# Side-chain preferences of a nanobody against a Methylobacterium DUF6894 protein

A methionine lies at the heart of the site studied here on a DUF6894 family protein from Methylobacterium, offering the nanobody both a greasy side chain and a strand backbone to pair with. All structures and effects on binding come from computation, not from experiment.

Target sequence: MAVSDPAEIAVGACGKVGKTSMPRRLYRFHCLGGGDAVFDLCGRWLSSIREVRQQADRVALALMIGVSCQDWTMWFVDVRDAAGRLVLMRAFTVVKVA

Starting nanobody: EVQLVESGGGLVQPGGSLRLSCAASGFTVSSYNMGWFRQAPGQEREFVALIASDRGITYYSDSARGRFTISRDNAKNTVYLQMNSLKPEDTGVYFCAAIKWDAIVEAGEYDYWGQGTQVTVSS

Backbone model:
């Protein structure tokens, strides 16, 4: 879609700038499962835990949609802050498919 | 109704060990993400350790890693925190907490809390 607000640009785009009206922190959304990993090398600037949770769901859905016929029961999103500390883990199996 | 009851706190010398217990009722501990938090007087609750409902994956704060171990016993519906090599800065009230959907370190996100058990490490 032609995005009218750069903050709405798709996950994975490095260097995208979010809105500047609120404090933002860098989070990284790694997908891990059964010894496999998809690492988030760019991260995303977000301002609340609600946004972090929503982004984790988007990342999981994007991976599940992009790889058909994969068993996702062992997969989760491992969300880290800029210091590498865990923020949350969210299993792919609890992510709602809209 | 949901209850979490912590026990096992007490007074211990530096370098000592304690094992805290969190007995749950009203839900199955294996179906929830379970966390331990601690609070010193005048401070906010600080994350210590969690055990995820999914496969029991564990995570520790920097201060706890290497010294504390979280575990659970599904038959007893109880979560434990084994604390070794205790230091005076570990002093505080230790709380057990539960949340259904995410294994998360943010205390404000947890749905259920115990009353807490006092741990005092005196030099």
């Amino acid at each position: 879609m032609a995005v009218s607000d750069p903050a709405e640009i798709a996950v994975g785009a490095c260097g995208k700038v979010g809105k500047t009206s609120m404090p933002r922190r860098l989070y990284r959304f790694h997908c891990l499962g059964g010894g496999d990993a998809v690492f988030d090398l760019c991260g995303r600037w977000l301002s609340s835990i609600r946004e972090v949770r929503q982004q984790a769901d988007r990342v999981a859905l994007a991976l599940m949609i992009g790889v058909s016929c994969q068993d996702w029961t062992m997969w989760f999103v491992d969300v880290r802050d800029a210091a590498g500390r865990l923020v949350l883990m969210r299993a792919f199996t609890v992510v709602k498919v809209a | 109704e949901v209850q979490l009851v912590e026990s096992g706190g007490g007074l211990v010398q530096p370098g000592g060990s304690l094992r805290l217990s969190c007995a749950a009722s009203g839900f199955t501990v294996s179906s929830y993400n379970m966390g331990w938090f601690r609070q010193a007087p005048g401070q906010e609750r600080e994350f210590v350790a969690l055990i995820a409902s999914d496969r029991g994956i564990t995570y520790y704060s920097d201060s706890a890693r290497g010294r504390f171990t979280i575990s659970r016993d599904n038959a007893k519906n109880t979560v434990y925190l084994q604390m070794n090599s205790l230091k005076p800065e570990d002093t505080g009230v230790y709380f057990c907490a539960a949340i259904k959907w995410d294994a998360i370190v943010e205390a404000g996100e947890y749905d259920y809390w115990g009353q807490g058990t006092q741990v005092t490490v005196s030099s």

Numbering runs sequentially along each chain and follows no antibody scheme. In the starting model, the binder's CDR3 loop pairs with the target strand at Val87 and Met89 and reaches target Ile49, Arg53 and Arg90. CDR2 covers target Met74, Phe76, Leu86 and Met89. Each mutant is built on and compared with the current lead, initially this design.

## 1. p.Tyr59Asp/p.Val105Gly/p.Glu106Pro

Binder Tyr59 rests against target Leu86 and hydrogen-bonds to its backbone. Binder Val105 touches target Leu86 and Val87, pairing with the latter's backbone, while binder Glu106 has no lasting contact. The mutant ranks lower and cannot be placed reliably. Lost packing or a disturbed CDR3 backbone could be responsible, but no swap can be singled out.

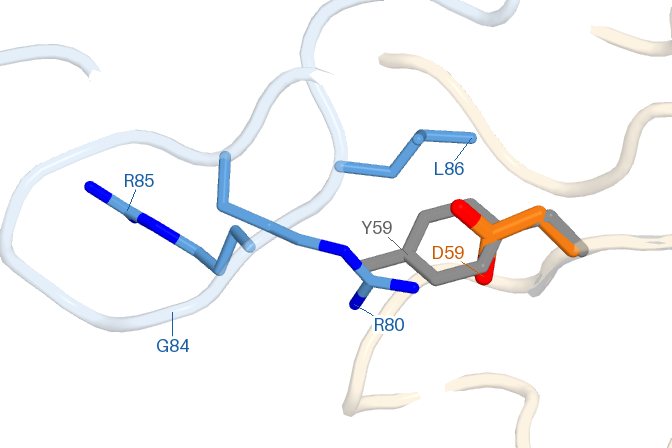
The p.Tyr59Asp swap laid onto the earlier pose, with the old side chain gray, the new one orange, and target Arg80, Gly84, Arg85 and Leu86 blue. In every panel, a dashed line is a polar contact in that particular model; only those that persist from model to model count as bonds in the text.

## 2. p.Asp102Trp

Asp102 in CDR3 forms salt bridges with target Arg53 and Arg90. The swap is predicted to strengthen binding, and this mutant becomes the current lead. Tryptophan lies against both arginines and target Leu88, and the backbone of binder Trp101 gains a hydrogen bond to Arg90. Together these apparently outweigh the lost charge pairing in this version of the loop.

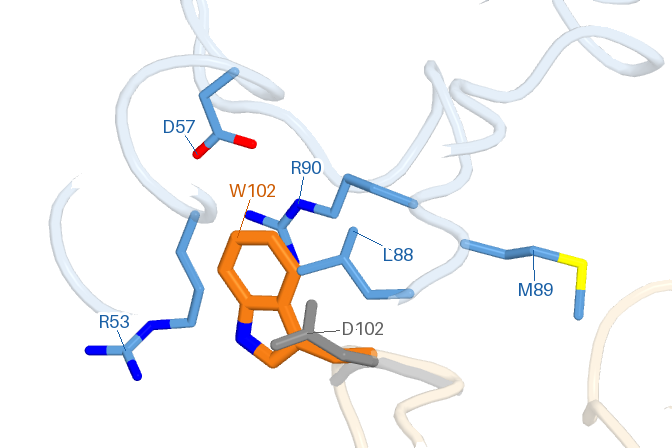
The p.Asp102Trp swap beside target Arg53, Asp57, Leu88, Met89 and Arg90.

## 3. p.Asp54Leu/p.Arg55Tyr/p.Val105Lys

In CDR2, Asp54 grazes target Phe76 and Ala91, and Arg55 meets target Met74 through packing and a hydrogen bond to its backbone. Binder Val105 pairs with the target strand. This is a much poorer predicted binder, with no dependable pose. Lysine may sit badly beside nonpolar Leu86 and Val87 of the target, although the swaps cannot be separated.

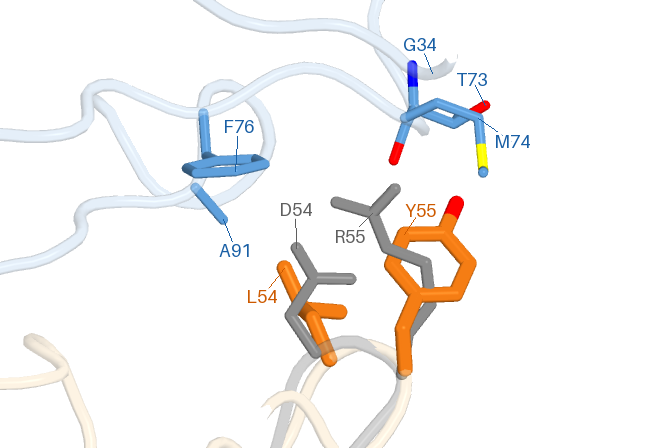
The p.Asp54Leu/p.Arg55Tyr swaps laid onto the earlier pose near target Met74, Phe76 and Ala91.

## 4. p.Ile104Leu

Binder Ile104 nestles against target Ile49, in a helix, and Leu88, in the strand. The mutant ranks far lower, and its position on the target is uncertain. Leucine matches isoleucine in size and greasiness but branches farther from the backbone, so shape or loop conformation probably matters here.

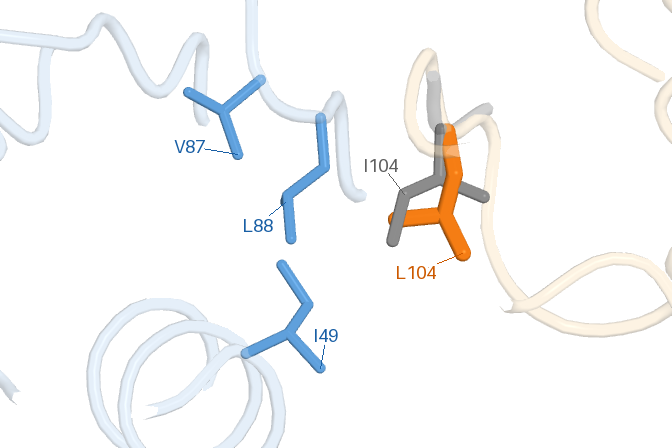
The p.Ile104Leu swap with target Ile49, Val87 and Leu88.

## 5. p.Arg55Leu/p.Ile57Val/p.Tyr59His

Binder Arg55 and Tyr59 hydrogen-bond to the target backbone at Met74 and Leu86, respectively, and binder Ile57 covers target Phe76 and Met89. The combination is predicted to weaken binding. Leu55 touches Met74 and Phe76, Val57 keeps only Met89, and His59 still leans on Leu86. The missing hydrogen bonds and valine's shorter reach may each contribute.

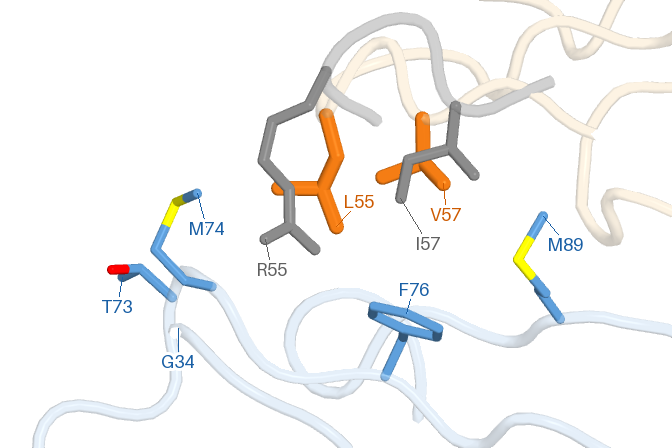
The p.Arg55Leu/p.Ile57Val swaps near target Met74, Phe76 and Met89.

## 6. p.Leu50Val/p.Asp54Leu/p.Glu109Asp

Binder Leu50 brushes target Leu86 and Met89, much as binder Asp54 does Phe76 and Ala91. Glu109 in CDR3 touches target Ile49 and forms a salt bridge with target Arg53. These swaps are predicted to be highly damaging, and no trustworthy complex emerges. The shorter Asp109 might fail to reach Arg53, but its effect is not isolated.

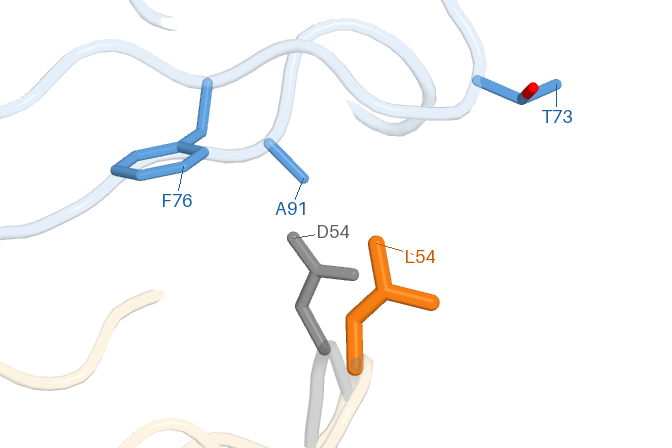
The p.Asp54Leu swap laid onto the earlier pose beside target Thr73, Phe76 and Ala91.

## 7. p.Asp54Ile

Binder Asp54, in only marginal contact with target Phe76 and Ala91, now changes alone. The mutant ranks far higher and becomes the current lead. Ile54 packs against target Met74, Phe76 and Ala91, although binder Arg55 loses its hydrogen bond to Met74. Replacing a charge with hydrocarbon probably suits this nonpolar patch. Leucine appears here only alongside other swaps, so mutants 3 and 6 may reflect either its shape or its companions.

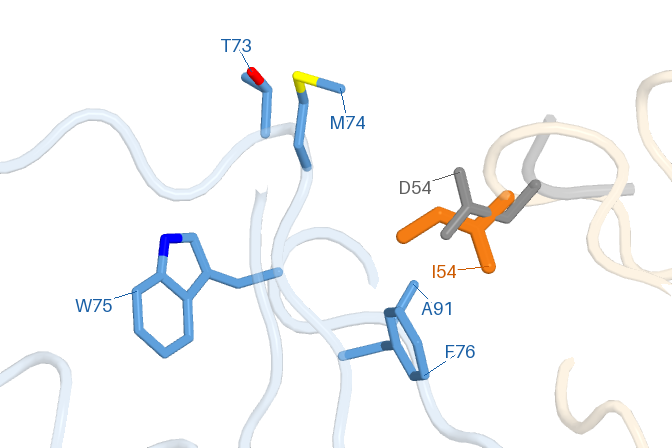
The p.Asp54Ile swap with target Thr73, Met74, Trp75, Phe76 and Ala91.

## 8. p.Ile57Val/p.Trp101Met/p.Val105Tyr

Binder Trp101 touches target Val94 and bonds through its backbone to target Arg90. Binder Ile57 covers target Phe76 and Met89, and binder Val105 lies along Leu86 and Val87. Predicted binding weakens sharply, leaving no reliable pose. Bulky tyrosine could disturb the strand pairing, though the other swaps may share the blame.

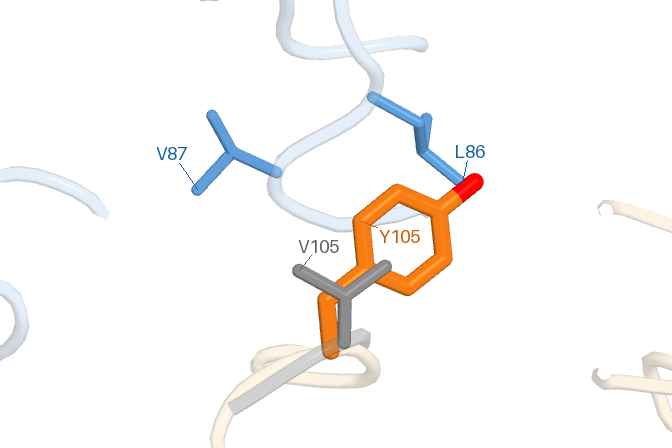
The p.Val105Tyr swap laid onto the earlier pose at target Leu86 and Val87.

## 9. p.Val29Ile/p.Trp101Glu/p.Trp102Asp

Val29 in CDR1 makes no persistent contact. Binder Trp101 meets target Arg90 and Val94, and binder Trp102 lies against target Arg53 and Arg90. The result is a better predicted binder, and all three swaps pass into the current lead. Glu101 and the restored Asp102 each form salt bridges with both arginines, while Ile29 stays out of contact. Neighbouring acids plausibly suit this basic patch better than paired tryptophans. Because tryptophan outranks aspartate at 102 in mutant 2, the preference there may depend on residue 101.

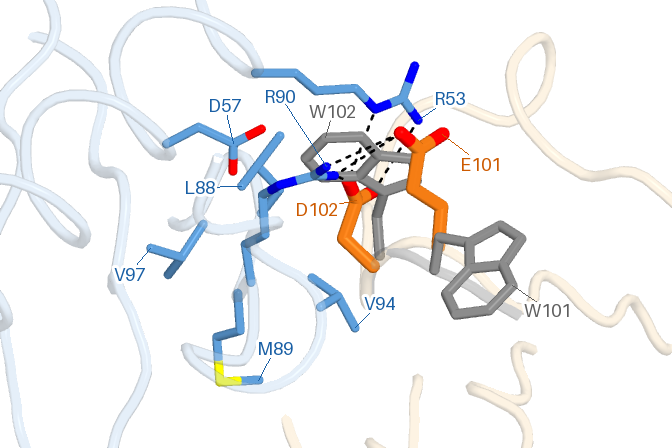
The p.Trp101Glu/p.Trp102Asp swaps near target Arg53, Leu88, Arg90 and Val94.

## 10. p.Tyr59Phe

Binder Tyr59 both leans on target Leu86 and bonds to its backbone. Removing the hydroxyl is predicted to weaken binding greatly. Phe59 retains the packing without the hydrogen bond, which suggests that this bond is an important anchor.

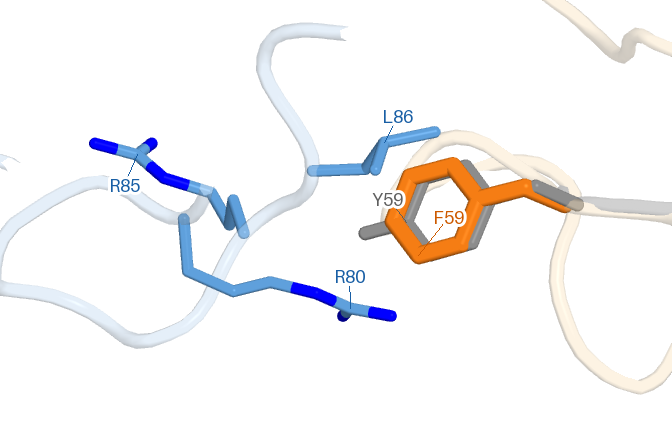
The p.Tyr59Phe swap beside target Arg80, Arg85 and Leu86.

## 11. p.Leu50Ile

Leu50 in CDR2 only skims target Leu86 and Met89. The swap is predicted to be tolerated, ranking about level, and the current lead keeps leucine. Ile50 is just as peripheral, which may explain the indifference, although binder Asp102 gains a contact with target Leu88.

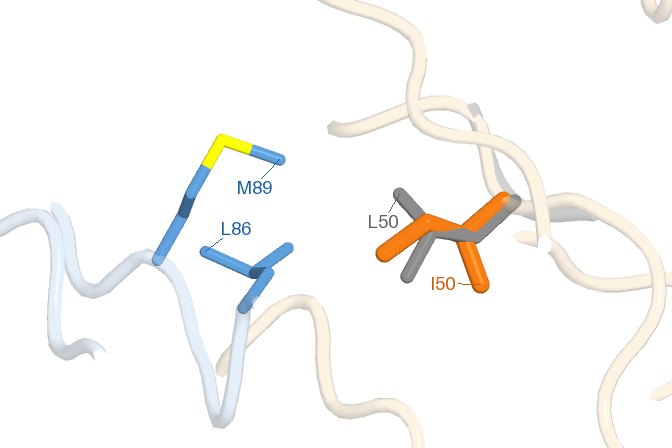
The p.Leu50Ile swap with target Leu86 and Met89.

## 12. p.Ile57Trp

Binder Ile57 spans target Phe76 and Met89. With tryptophan there, the mutant ranks lower. The ring touches the same residues, but binder Ala103 loses its packing against Met89. The added bulk may disturb the fit around the methionine.

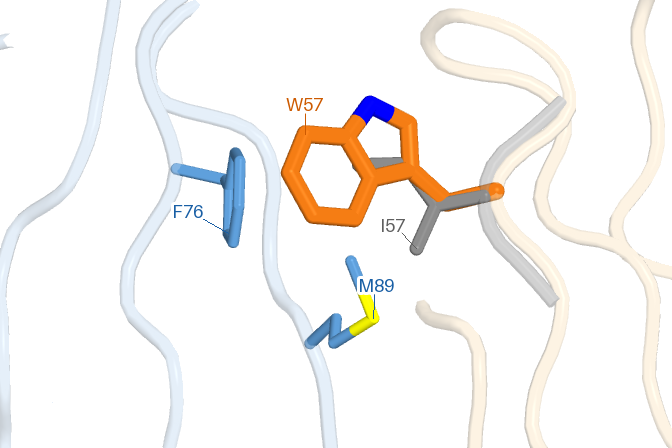
The p.Ile57Trp swap against target Phe76 and Met89.

## 13. p.Glu109Gly

Binder Glu109 rests on target Ile49 and pairs its charge with target Arg53. This swap is predicted to be severely damaging. Glycine holds no stable contact, and binder Glu101 also loses its Arg53 salt bridge and its packing against Arg53 and Arg90. Glu109 therefore seems to help organize the wider charged network.

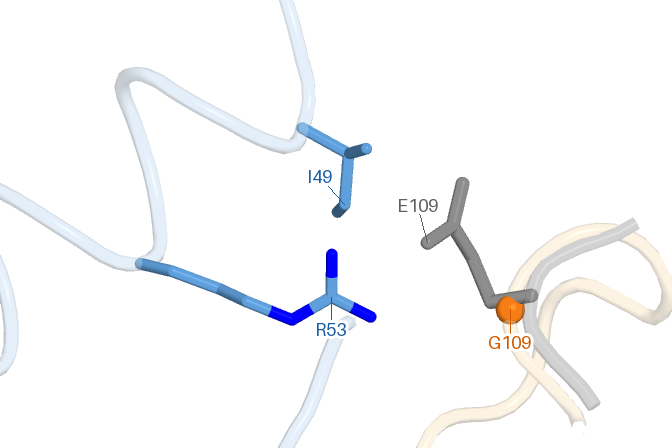
The p.Glu109Gly swap near target Ile49 and Arg53.

## 14. p.Ala103Glu

Binder Ala103 sits against target Met89, their backbones hydrogen-bonded. Glutamate makes a far poorer predicted binder, with no well-defined placement. Despite the arginines nearby, a long charged side chain probably cannot fit where the chains approach so closely.

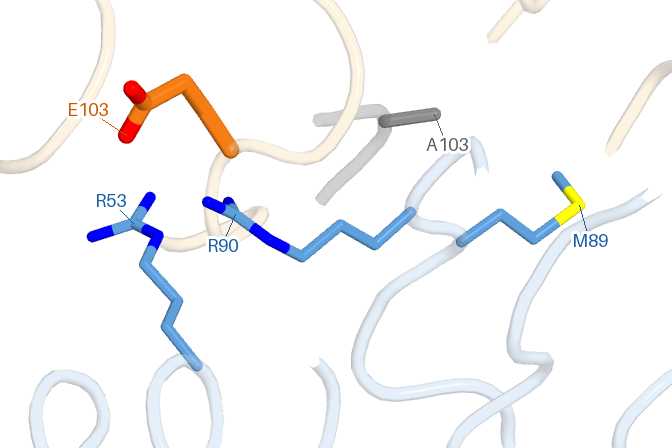
The p.Ala103Glu swap laid onto the earlier pose by target Arg53, Met89 and Arg90.

## 15. p.Tyr59Ile

Isoleucine replaces the ring and hydroxyl with which binder Tyr59 holds target Leu86. The mutant ranks much lower. Ile59 touches target Leu86 and Met89 but lacks the hydrogen bond, and binder Glu101 loses its contacts with target Arg53 and its packing on Arg90. As with phenylalanine, nonpolar contact appears to be no substitute for the hydroxyl.

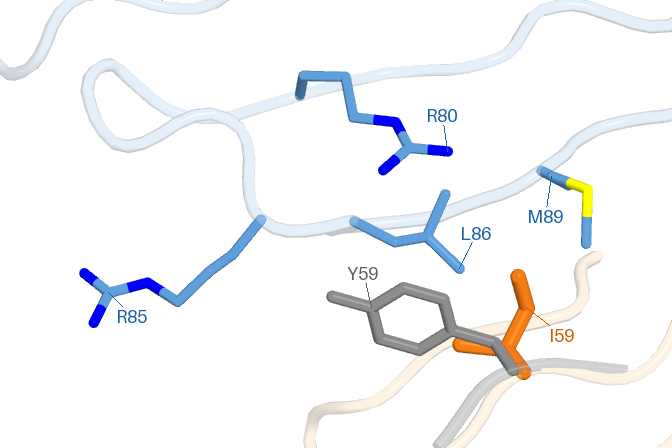
The p.Tyr59Ile swap with target Arg80, Arg85, Leu86 and Met89.

## 16. p.Ile104Trp

Binder Ile104 bridges target Ile49 and Leu88. Enlarging it is predicted to weaken binding. Trp104 keeps those partners and adds target Val52, Arg53 and Val87, while binder Asp102 picks up Leu88. However, binder Glu101 lets go of Arg53 and no longer packs against target Arg90, which may cost more than the extra surface returns. The contacts do not explain why leucine fares worse still.

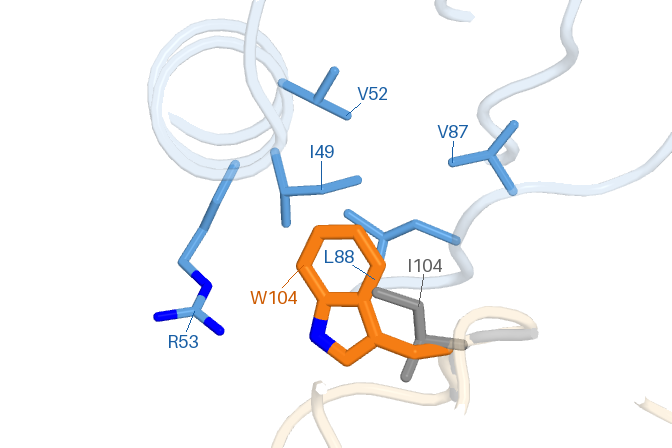
The p.Ile104Trp swap among target Ile49, Val52, Arg53, Val87 and Leu88.

## The final design and what the target favors

Mutant 9 is the best design overall and ranks far higher than the start, from which it differs by p.Val29Ile/p.Asp54Ile/p.Trp101Glu. Its confidently modelled interface also includes a salt bridge from framework Asp62 to target Arg85.

Final nanobody: EVQLVESGGGLVQPGGSLRLSCAASGFTISSYNMGWFRQAPGQEREFVALIASIRGITYYSDSARGRFTISRDNAKNTVYLQMNSLKPEDTGVYFCAAIKEDAIVEAGEYDYWGQGTQVTVSS

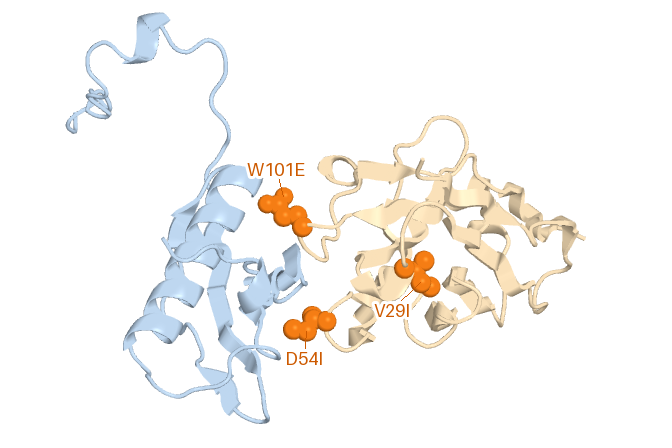
The final complex, with the target pale blue, the binder pale orange and the side chains that differ from the start as orange spheres.

The predictions favor a CDR3 that pairs with the target strand through compact nonpolar residues: Ala103, Ile104 and Val105. Glutamate at 103 and leucine or tryptophan at 104 are disfavored, while the case for valine at 105 rests only on combined swaps. Target Arg53 and Arg90 are best met by acids at binder positions 101, 102 and 109, though tryptophan at 102 is favored when 101 is also tryptophan.

In CDR2, the predictions favor isoleucine at 54 and 57 against the nonpolar surface around target Phe76, and tyrosine at 59 to bond with the backbone of target Leu86. Binder position 50 accepts either leucine or isoleucine. They argue against aspartate at 54, tryptophan at 57, losing the hydroxyl at 59 and removing the acidic side chain at 109.